User: My target is the Arabidopsis thaliana homolog of RRP4, a component of the RNA exosome.

Target: MVMRKLQLPLSQTQKVRFERAIERLQSLSSSANSDASVIVTDSIPVNHDDAFLKGHGTSEVDGELLATVCGVVERVDKLVYVRTLRARYKPEVGDIVVGRVIEVAQKRWRVELNFNQDGVLMLSSMNMPDGIQRRRTSVDELNMRNIFVEHDVVCAEVRNFQHDGSLQLQARSQKYGKLEKGQLLKVDPYLVKRSKHHFHYVESLGIDLIIGCNGFIWVGEHVEVRDPMAIDDQKDEEMISSSSTGKEQSHIPLETRQTICRIGNAIRVLSNLGFTVTLEVIMETVNLSNSKNIDIHDMLGSEFHVVVAENEAERRRTKRKK

Starting nanobody: QVQLVESGGGLVQAGGSLRLSCAASGRTFSYYGMAWFRRAPGKEREFVAAITWSGDSTFYTDSVKGRFTISRDHAKNTVSLQMNSLRPEDTAVYYCAAQSYWLMDYSEYDYWGQGTRVTVSA

Predicted starting complex, target first:
């Protein structure tokens, strides 16, 4: 979470490196949004001659008041604090979203999507597991827990808005549905941009990456059923055989598990630093962890956060040179 | 390397409570998915509860929902299982387990403790 950025212990050398990287990023974003918005380690202007009180999201280092979370600086009398902007997901029809099932209700599932209103996936708005398009029966209603249960992760599309403010979801394509054997990462929605491509297959690694417009991101083992380029007639026989036998064996190769976790940690680091999360930036961060020989379990440590911040500052400097 | 040591087992009357603790060594414990399993006499080892490495999600087998609570303390490198309203059928050896590369809906665990015995008398 954002508060974890406050807990990163930095050595003196790491502090200097991180401060330089942030300073470079600040100088390169001179046309940034103007207001009292700050990111981690931004300097918060204060008059040290006047008394002030340090509030939430601030820390004093070497005579400067620094932001320790991303947000908006607020000042109330002598108190200076940072109010975290929890950017609410602003849905649009057609958005690809990732969500977590929170309730199995009559003829529908309620799905958490990162704002106050739930998503609603009707039983009639999805493909049945057998793939046969048919009228839903009372038996189908009784067996809804065989499709999704609480805590399941699902991928769906925003179809419409309900009058009560909830979102009507649909999952009528093979690319939608239950997501298994992976990680769900939750980043603030403003770190994700709407694009033509929210489903990514990293073929060299055998990994699916789904970047939901709502800031929920899925990283998991590649599922052949979701690959539209697998149009060969032979796929039907393989899919049926795999589905029927694979249910009792939940083994995933070690190197695939390691890759999923490394990608997940890259996303966590980018989110902690407040950087936009795209496939390209994620994979560059993963490659950076490999080139620096950083173990997966060390990626959430102070050194790698510093390394990623330094790398982003250099990337932005090079692009400005154009 | 992670080493896991369970504690807190013992004899308790039905309806009572126990708190199991699992202490871990190793700097990487904070990034492991953790779980409790149990093996009753003459039965196979079964899943009881799990907690994600971030602590933001917990999972329970149906027979313990509402009675057991899993929690973790990253600063102490411990995972705890608070067991309330104990029943004789909860009698088992309880094992702490850790998963190095945690994935949702993935049930293989890489490290296991030696177990701690819980006996619930009628």
């Amino acid at each position: 979470m954002v508060m974890r950025k406050l807990q990163l212990p930095l050595s003196q050398t790491q502090k200097v490196r991180f401060e330089r990287a942030i300073e470079r990023l600040q100088s390169l974003s001179s046309s940034a949004n103007s207001d009292a918005s700050v990111i981690v380690t931004d300097s918060i202007p204060v008059n040290h001659d006047d008394a002030f009180l340090k509030g939430h999201g601030t820390s004093e280092v070497d005579g400067e008041l620094l932001a320790t979370v991303c947000g908006v600086v607020e000042r109330v009398d002598k108190l200076v604090y940072v109010r975290t902007l929890r950017a609410r997901y602003k849905p649009e029809v057609g958005d690809i979203v990732v969500g977590r099932v929170i309730e199995v209700a009559q003829k529908r599932w309620r799905v958490e999507l990162n704002f106050n209103q739930d998503g609603v996936l009707m039983l009639s708005s999805m493909n049945m597991p057998d793939g046969i398009q048919r009228r839903r029966t009372s038996v189908d209603e009784l067996n809804m827990r065989n499709i999704f249960v609480e805590h399941d992760v699902v991928c769906a599309e925003v179809r419409n808005f309900q009058h009560d403010g909830s979102l009507q979801l649909q999952a009528r394509s093979q690319k939608y549905g239950k997501l298994e054997k992976g990680q769900l990462l939750k980043v603030d929605p403003y770190l994700v941009k709407r694009s033509k491509h929210h489903f990514h297959y990293v073929e060299s690694l055998g990994i699916d990456l789904i970047i939901g417009c709502n800031g929920f991101i899925w990283v998991g083992e590649h599922v052949e059923v979701r690959d539209p380029m697998a149009i060969d007639d032979q796929k039907d026989e393989e899919m049926i055989s795999s589905s029927s036998t694979g249910k009792e064996q939940s083994h995933i190769p070690l190197e695939t598990r390691q890759t999923i976790c490394r990608i997940g940690n890259a996303i966590r680091v980018l989110s902690n630093l407040g950087f936009t999360v795209t496939l390209e930036v994620i994979m560059e961060t993963v490659n950076l962890s490999n080139s620096k020989n950083i173990d997966i379990h060390d990626m959430l440590g102070s050194e790698f956060h510093v390394v990623v911040a330094e790398n982003e500052a250099e990337r932005r400097r090079t692009k400005r040179k154009k | 390397q992670v080493q896991l040591v369970e504690s807190g087992g013992g004899l308790v009357q039905a309806g009572g409570s126990l708190r199991l603790s699992c202490a871990a060594s190793g700097r990487t414990f904070s990034y492991y998915g953790m779980a409790w399993f149990r093996r009753a006499p003459g039965k196979e080892r079964e899943f009881v509860a799990a907690i994600t490495w971030s602590g933001d999600s917990t999972f329970y087998t149906d027979s313990v929902k509402g009675r057991f609570t899993i929690s973790r303390d990253h600063a102490k490198n411990t995972v705890s299982l608070q067991m309330n309203s104990l029943r004789p059928e909860d009698t088992a050896v309880y094992y702490c387990a850790a998963q190095s590369y945690w994935l949702m809906d993935y049930s293989e665990y890489d490290y296991w403790g030696q177990g701690t015995r819980v006996t619930v008398s009628a």

Where is the site?

Reply: It spans target strands carrying Arg100, Val153 and Trp218, and helices carrying Leu254, Arg257 and His297. The binder's CDR3 loop supplies most contacts. Numbering is sequential along each chain, without an antibody scheme. All structures and outcomes here are computed, not measured.

User: Would changing the binder's Trp102 to Phe and Met104 to Glu mature affinity?

Reply: No, predicted affinity stays about flat. Phe102 keeps the backbone hydrogen bond to target Gln183 but stops packing against it. Glu104 gives up methionine's contact with target Val153 and forms a salt bridge with target Arg100. Gains and losses may cancel, and the starting design remains the baseline.

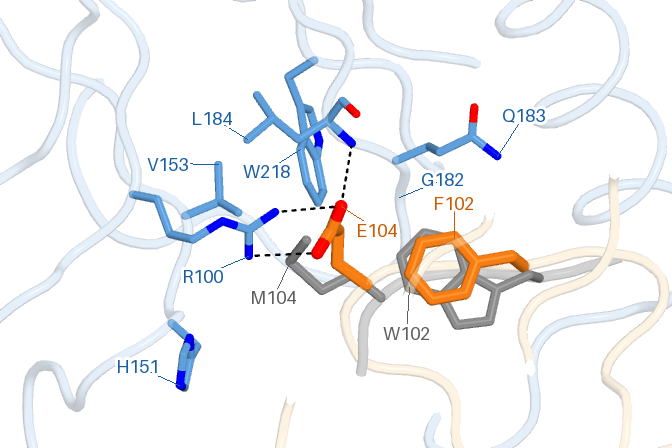
Met104 to Glu and Trp102 to Phe, with old side chains gray, new ones orange and target residues, including Arg100 and Gln183, blue. Only one of the repeated predictions is pictured each time, with dashes for its possible hydrogen bonds; the text counts only contacts that most of the models share.

User: Following Met104 to Phe and Asp105 to Gly, how does the binder compare with the baseline?

Reply: It is predicted to bind comparably. Phe104 keeps methionine's contacts with target Val153 and Trp218 and adds Leu184, while Gly105 removes a negative charge near target Asp152 and Glu180. Hydrogen bonds to target Gln258 and Gln183 disappear, perhaps offsetting this. The baseline stays.

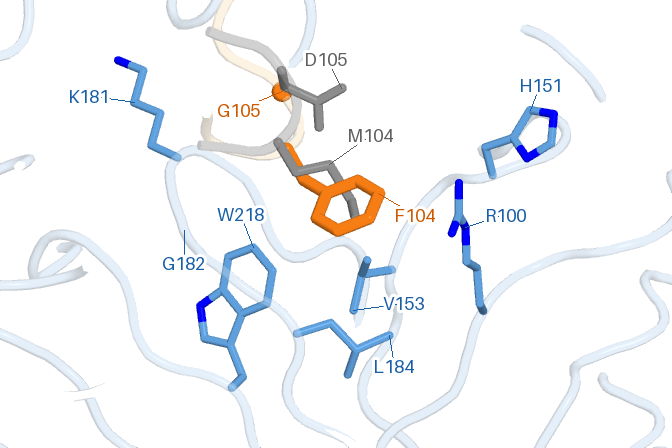
Met104 to Phe and Asp105 to Gly beside target Val153, Leu184 and Trp218.

User: Would you expect Ser100 to Pro, Met104 to Phe and Asp105 to Gly to loosen the hold?

Reply: No, the modelled hold tightens, making this candidate the baseline. Only Pro100 separates it from the previous one, so proline helps in this setting. Its backbone bonds to target Arg257 instead of His297, but serine also reaches Arg257 in the previous candidate. Proline may instead help by stiffening the loop.

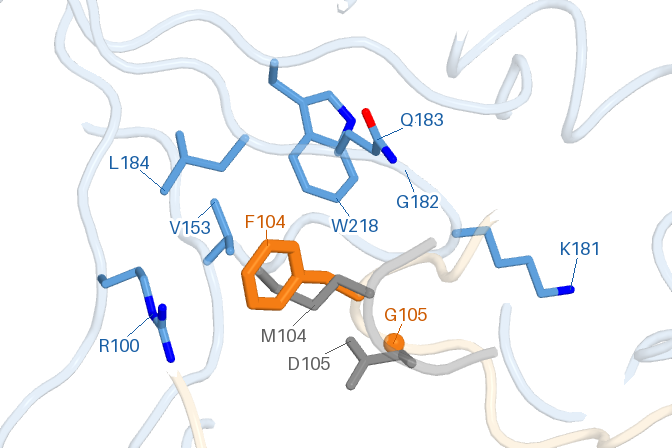
Met104 to Phe and Asp105 to Gly with target Arg100, Val153 and Trp218.

User: Relative to the baseline, is a candidate with Ser57 to Glu, Phe104 to Glu and Gly105 to Asp tighter or looser?

Reply: Far looser, by prediction, so it is dropped. No reliable pose emerges, leaving the new contacts unknown. Plausibly, it is costly to take a ring away from target Val153, Leu184 and Trp218 while placing adjacent acids near target Glu180.

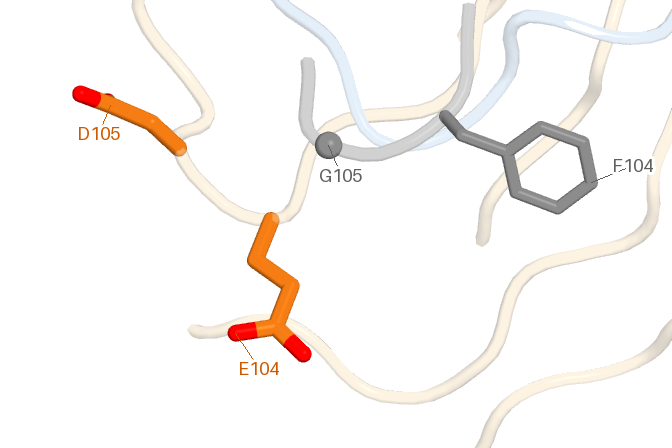
Phe104 to Glu and Gly105 to Asp, with the old binder overlaid on the new pose and no target residue close enough to draw.

User: With Tyr31 to Glu and Phe59 to Tyr, is binding tightened or loosened?

Reply: Greatly loosened, by the look of the prediction, and the baseline stands. Beforehand, Tyr31 has no stable contact and Phe59 rests against target His151. The candidate cannot be placed with confidence, so contacts do not explain the loss.

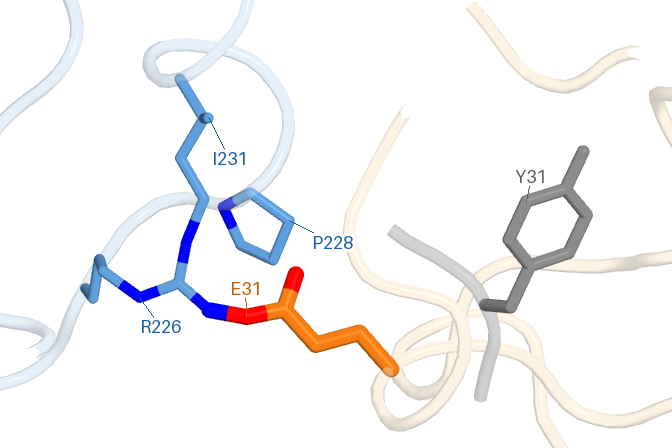
Tyr31 to Glu near target Arg226, Pro228 and Ile231, with the old binder overlaid on the new pose.

User: Should I expect Pro100 to Ser and Gly105 to Thr to leave binding intact, or change it?

Reply: Expect a large change for the worse, so neither is kept. Ser100 retains the backbone bond to target Arg257, and Thr105 bonds to the backbone of target Lys181, which glycine only grazes. However, binder Phe104 loses target Leu184. Proline and glycine may together support a loop shape that matters more than an extra hydrogen bond.

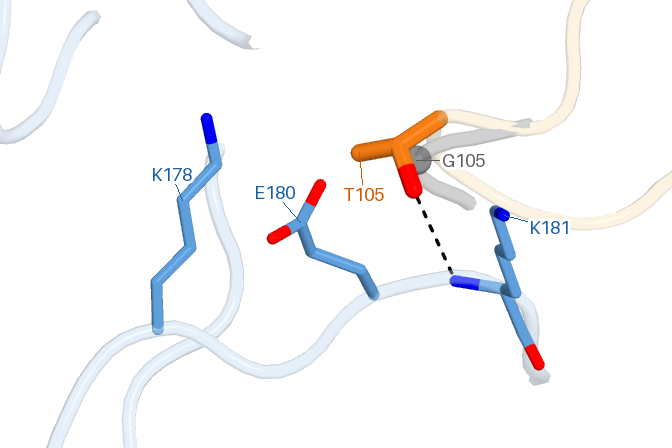
Gly105 to Thr beside target Lys178, Glu180 and Lys181.

User: Would Pro100 to Ser, Gly105 to Asp and Ser107 to Asp count as affinity-maturing?

Reply: No, predicted affinity erodes sharply, and the baseline holds. Ser100 loses the backbone bond to target Arg257, Asp105 puts a like charge beside target Glu180, and Asp107 merely brushes target Ser250. Repulsion and a more flexible loop could both contribute.

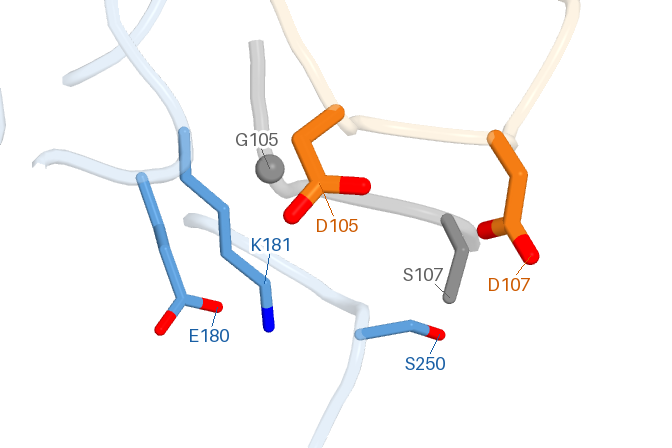
Gly105 to Asp and Ser107 to Asp with target Glu180, Lys181 and Ser250.

User: Following Phe104 to Glu and Gly105 to Thr, how does binding compare?

Reply: It is predicted to be worse than the baseline, which stays. Glu104 forms a salt bridge with target Arg100 and still touches Trp218, but loses the ring's packing against Val153, Gln183 and Leu184. Thr105 again bonds to target Lys181. These polar gains apparently cannot replace the ring and glycine together.

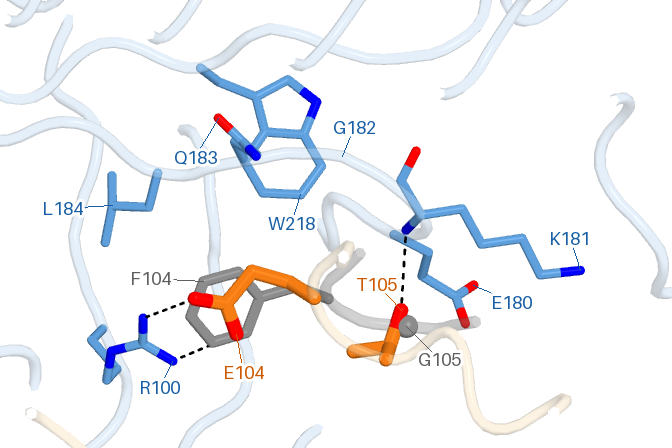
Phe104 to Glu and Gly105 to Thr with target Arg100, Lys181 and Trp218.

User: Would you expect Thr52 to Ser, Trp53 to Asp, Ser57 to Glu and Phe59 to Tyr to loosen the hold?

Reply: No, the predicted hold tightens greatly, and all four CDR2 changes enter the baseline. Glu57 replaces serine's hydrogen bond to target Arg100 with a salt bridge. Binder positions 52 and 53 lack stable contacts before and after, and Tyr59 loses the packing against target His151. Added negative charge may suit the nearby arginine, but no single change can take the credit.

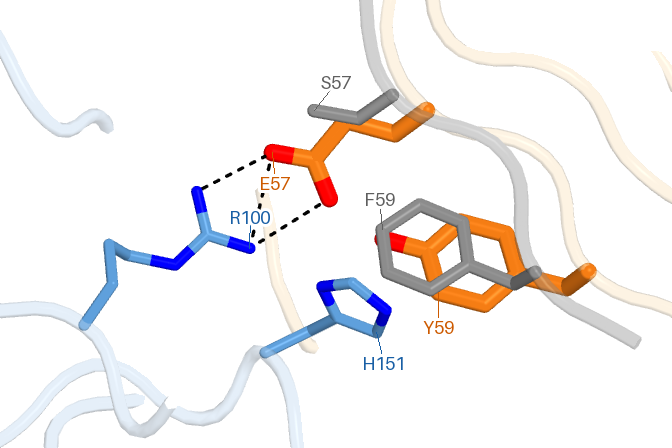
Ser57 to Glu and Phe59 to Tyr beside target Arg100 and His151.

User: Is a candidate with Ser30 to Arg, Glu57 to Ser and Tyr111 to Ser tighter or looser than this baseline?

Reply: Neither; computed affinity roughly matches, and the baseline is retained. Ser57 trades the salt bridge for a hydrogen bond to target Arg100 and packing against His151. Binder positions 30 and 111 have no steady partner either way. The salt bridge seems dispensable here.

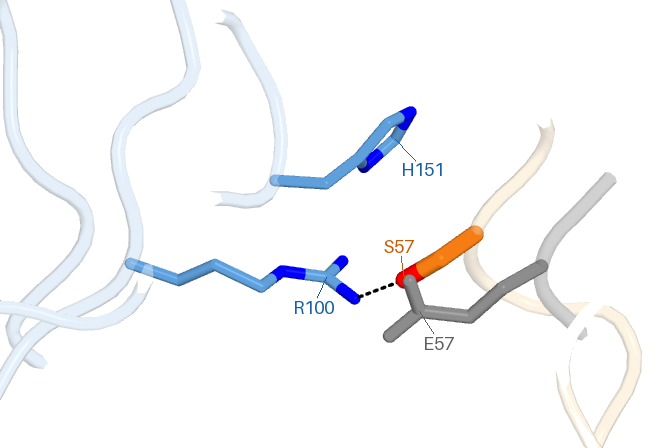
Glu57 to Ser beside target Arg100 and His151.

User: With Glu57 to Ser, Tyr109 to Trp and Tyr111 to Ser, is binding tightened or loosened?

Reply: Greatly loosened in the prediction, with no dependable pose, so nothing carries forward. The previous candidate tolerates both serines, which casts suspicion on Trp109, although binder Arg30 is also absent here. Tyr109 makes no stable target contact, so the larger ring might disturb the loop itself.

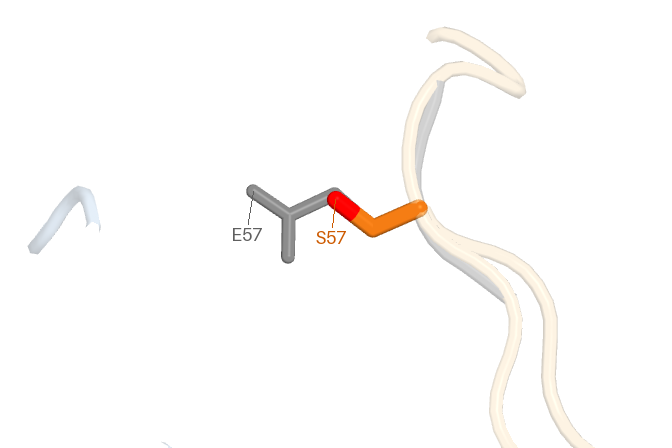
Glu57 to Ser, with the old binder overlaid on the new pose and no target residue close enough to draw.

User: Should Asp53 to Glu, Glu57 to Tyr and Tyr111 to Ser leave binding intact, or change it?

Reply: They change predicted binding much for the worse and are set aside. Glu53 gains a salt bridge with target Arg268, while Tyr57 swaps the one with target Arg100 for packing. Binder Tyr31 also loses target Cys261 and Asn265, so the new bridge may come with a poorer fit elsewhere.

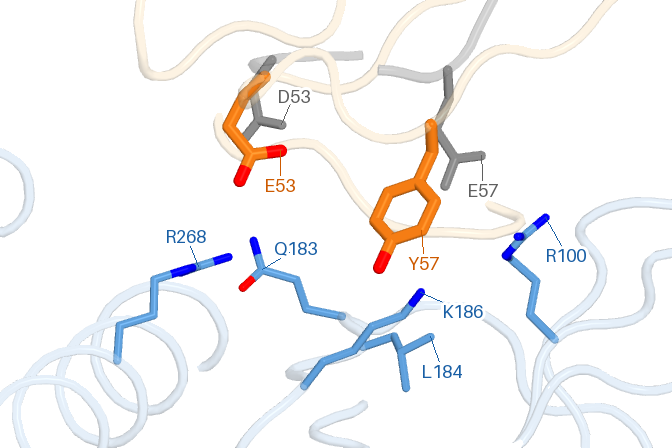
Glu57 to Tyr and Asp53 to Glu with target Arg100, Lys186 and Arg268.

User: Would Glu57 to His and Tyr111 to Ser mature affinity?

Reply: No, modelled affinity falls steeply, leaving the baseline in place. His57 offers target Arg100 a hydrogen bond instead of a salt bridge, and binder Tyr31 again loses target Cys261 and Asn265. Since the candidate with Arg30 manages without that bridge, the shift at Tyr31 may matter more.

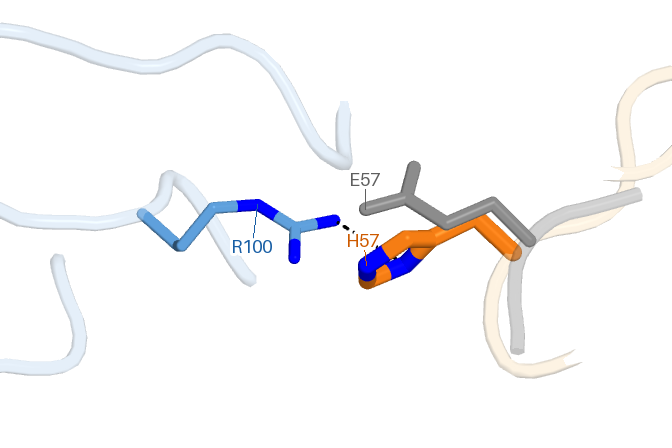
Glu57 to His beside target Arg100.

User: Following Glu57 to Tyr, Gln99 to Glu, Ser107 to Asp and Tyr111 to Ser, how does the binder compare?

Reply: It is predicted to bind slightly better and becomes the baseline. Tyr57 gives up the salt bridge to lie against target Arg100 and His151, and binder Thr58 and Tyr59 also engage that histidine. Glu99, Asp107 and Ser111 have no steady partners, and binder Pro100 and Asp110 lose bonds to target Arg257. Tyr57 and Ser111 also occur in a much poorer candidate, so context seems important.

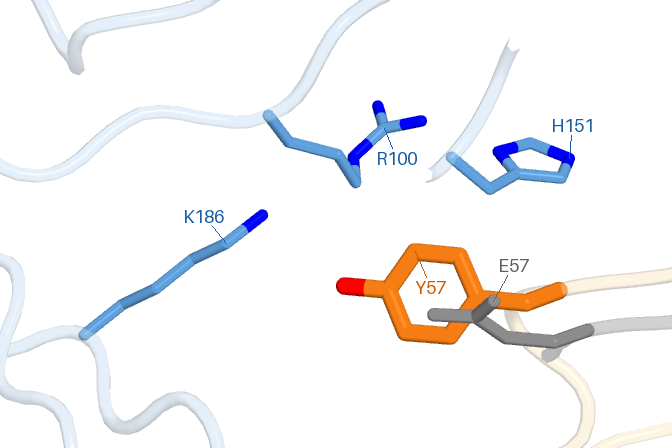
Glu57 to Tyr with target Arg100, His151 and Lys186.

User: Would you expect Glu99 to Gln and Pro100 to Glu to loosen the hold?

Reply: No, the predicted hold is about unchanged, and the baseline stays. Glu100 touches target Leu254 as proline does and adds a backbone bond to target Arg257. Gln99 grazes that arginine, and binder Asp110 regains its salt bridge to it. These contacts may compensate for losing proline's rigidity.

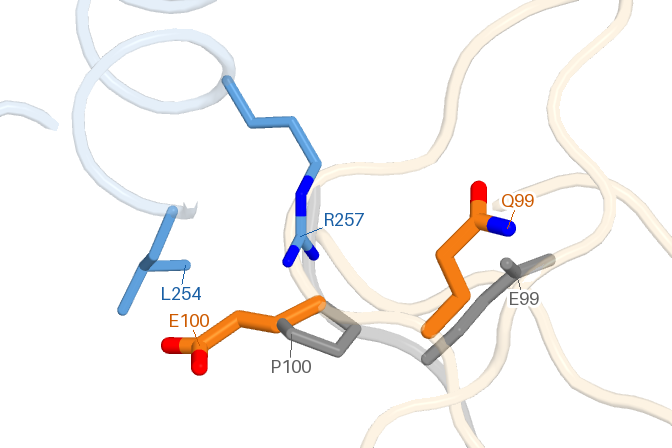
Pro100 to Glu and Glu99 to Gln beside target Leu254 and Arg257.

User: Which design is best overall?

Reply: The current baseline, which has a confidently modelled interface and is predicted to bind far better than the start. It carries Ser52, Asp53, Tyr57, Tyr59, Glu99, Pro100, Phe104, Gly105, Asp107 and Ser111.

Final sequence: QVQLVESGGGLVQAGGSLRLSCAASGRTFSYYGMAWFRRAPGKEREFVAAISDSGDYTYYTDSVKGRFTISRDHAKNTVSLQMNSLRPEDTAVYYCAAEPYWLFGYDEYDSWGQGTRVTVSA

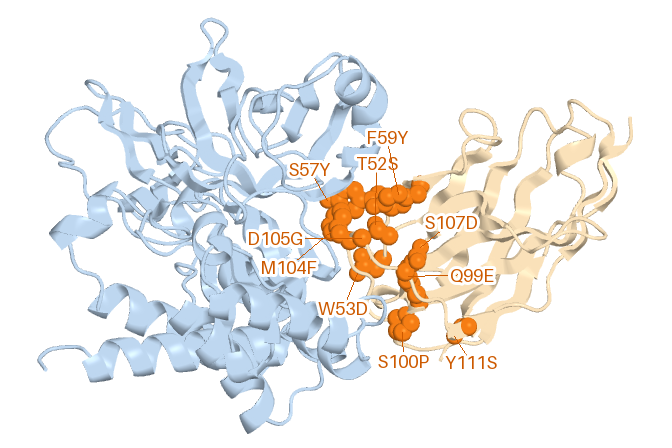
The whole final complex, with the target pale blue, the binder pale orange and side chains that differ from the start as orange spheres.

User: What does this target want from a binder?

Reply: The predictions favor an aromatic, hydrophobic CDR3. Binder Tyr101, Leu103 and Tyr106, never varied here, pack around target Arg257. Binder Phe104 covers target Val153, Leu184 and Trp218 while its backbone pairs with Lys181 and Gly182. That loop does well with glycine at 105 and proline at 100, though Glu100 with Gln99 serves comparably.

Outside CDR3, they favor binder Tyr31 against target Cys261 and Asn265, and a residue at 57 that engages target Arg100: glutamate, serine or tyrosine, depending on the accompanying changes. They disfavor the combinations that replace Gly105 with Asp or Thr, or introduce Glu31, Glu53, His57 or Trp109, although none of these is tested alone. An added salt bridge does not reliably improve predicted binding when packing elsewhere is lost.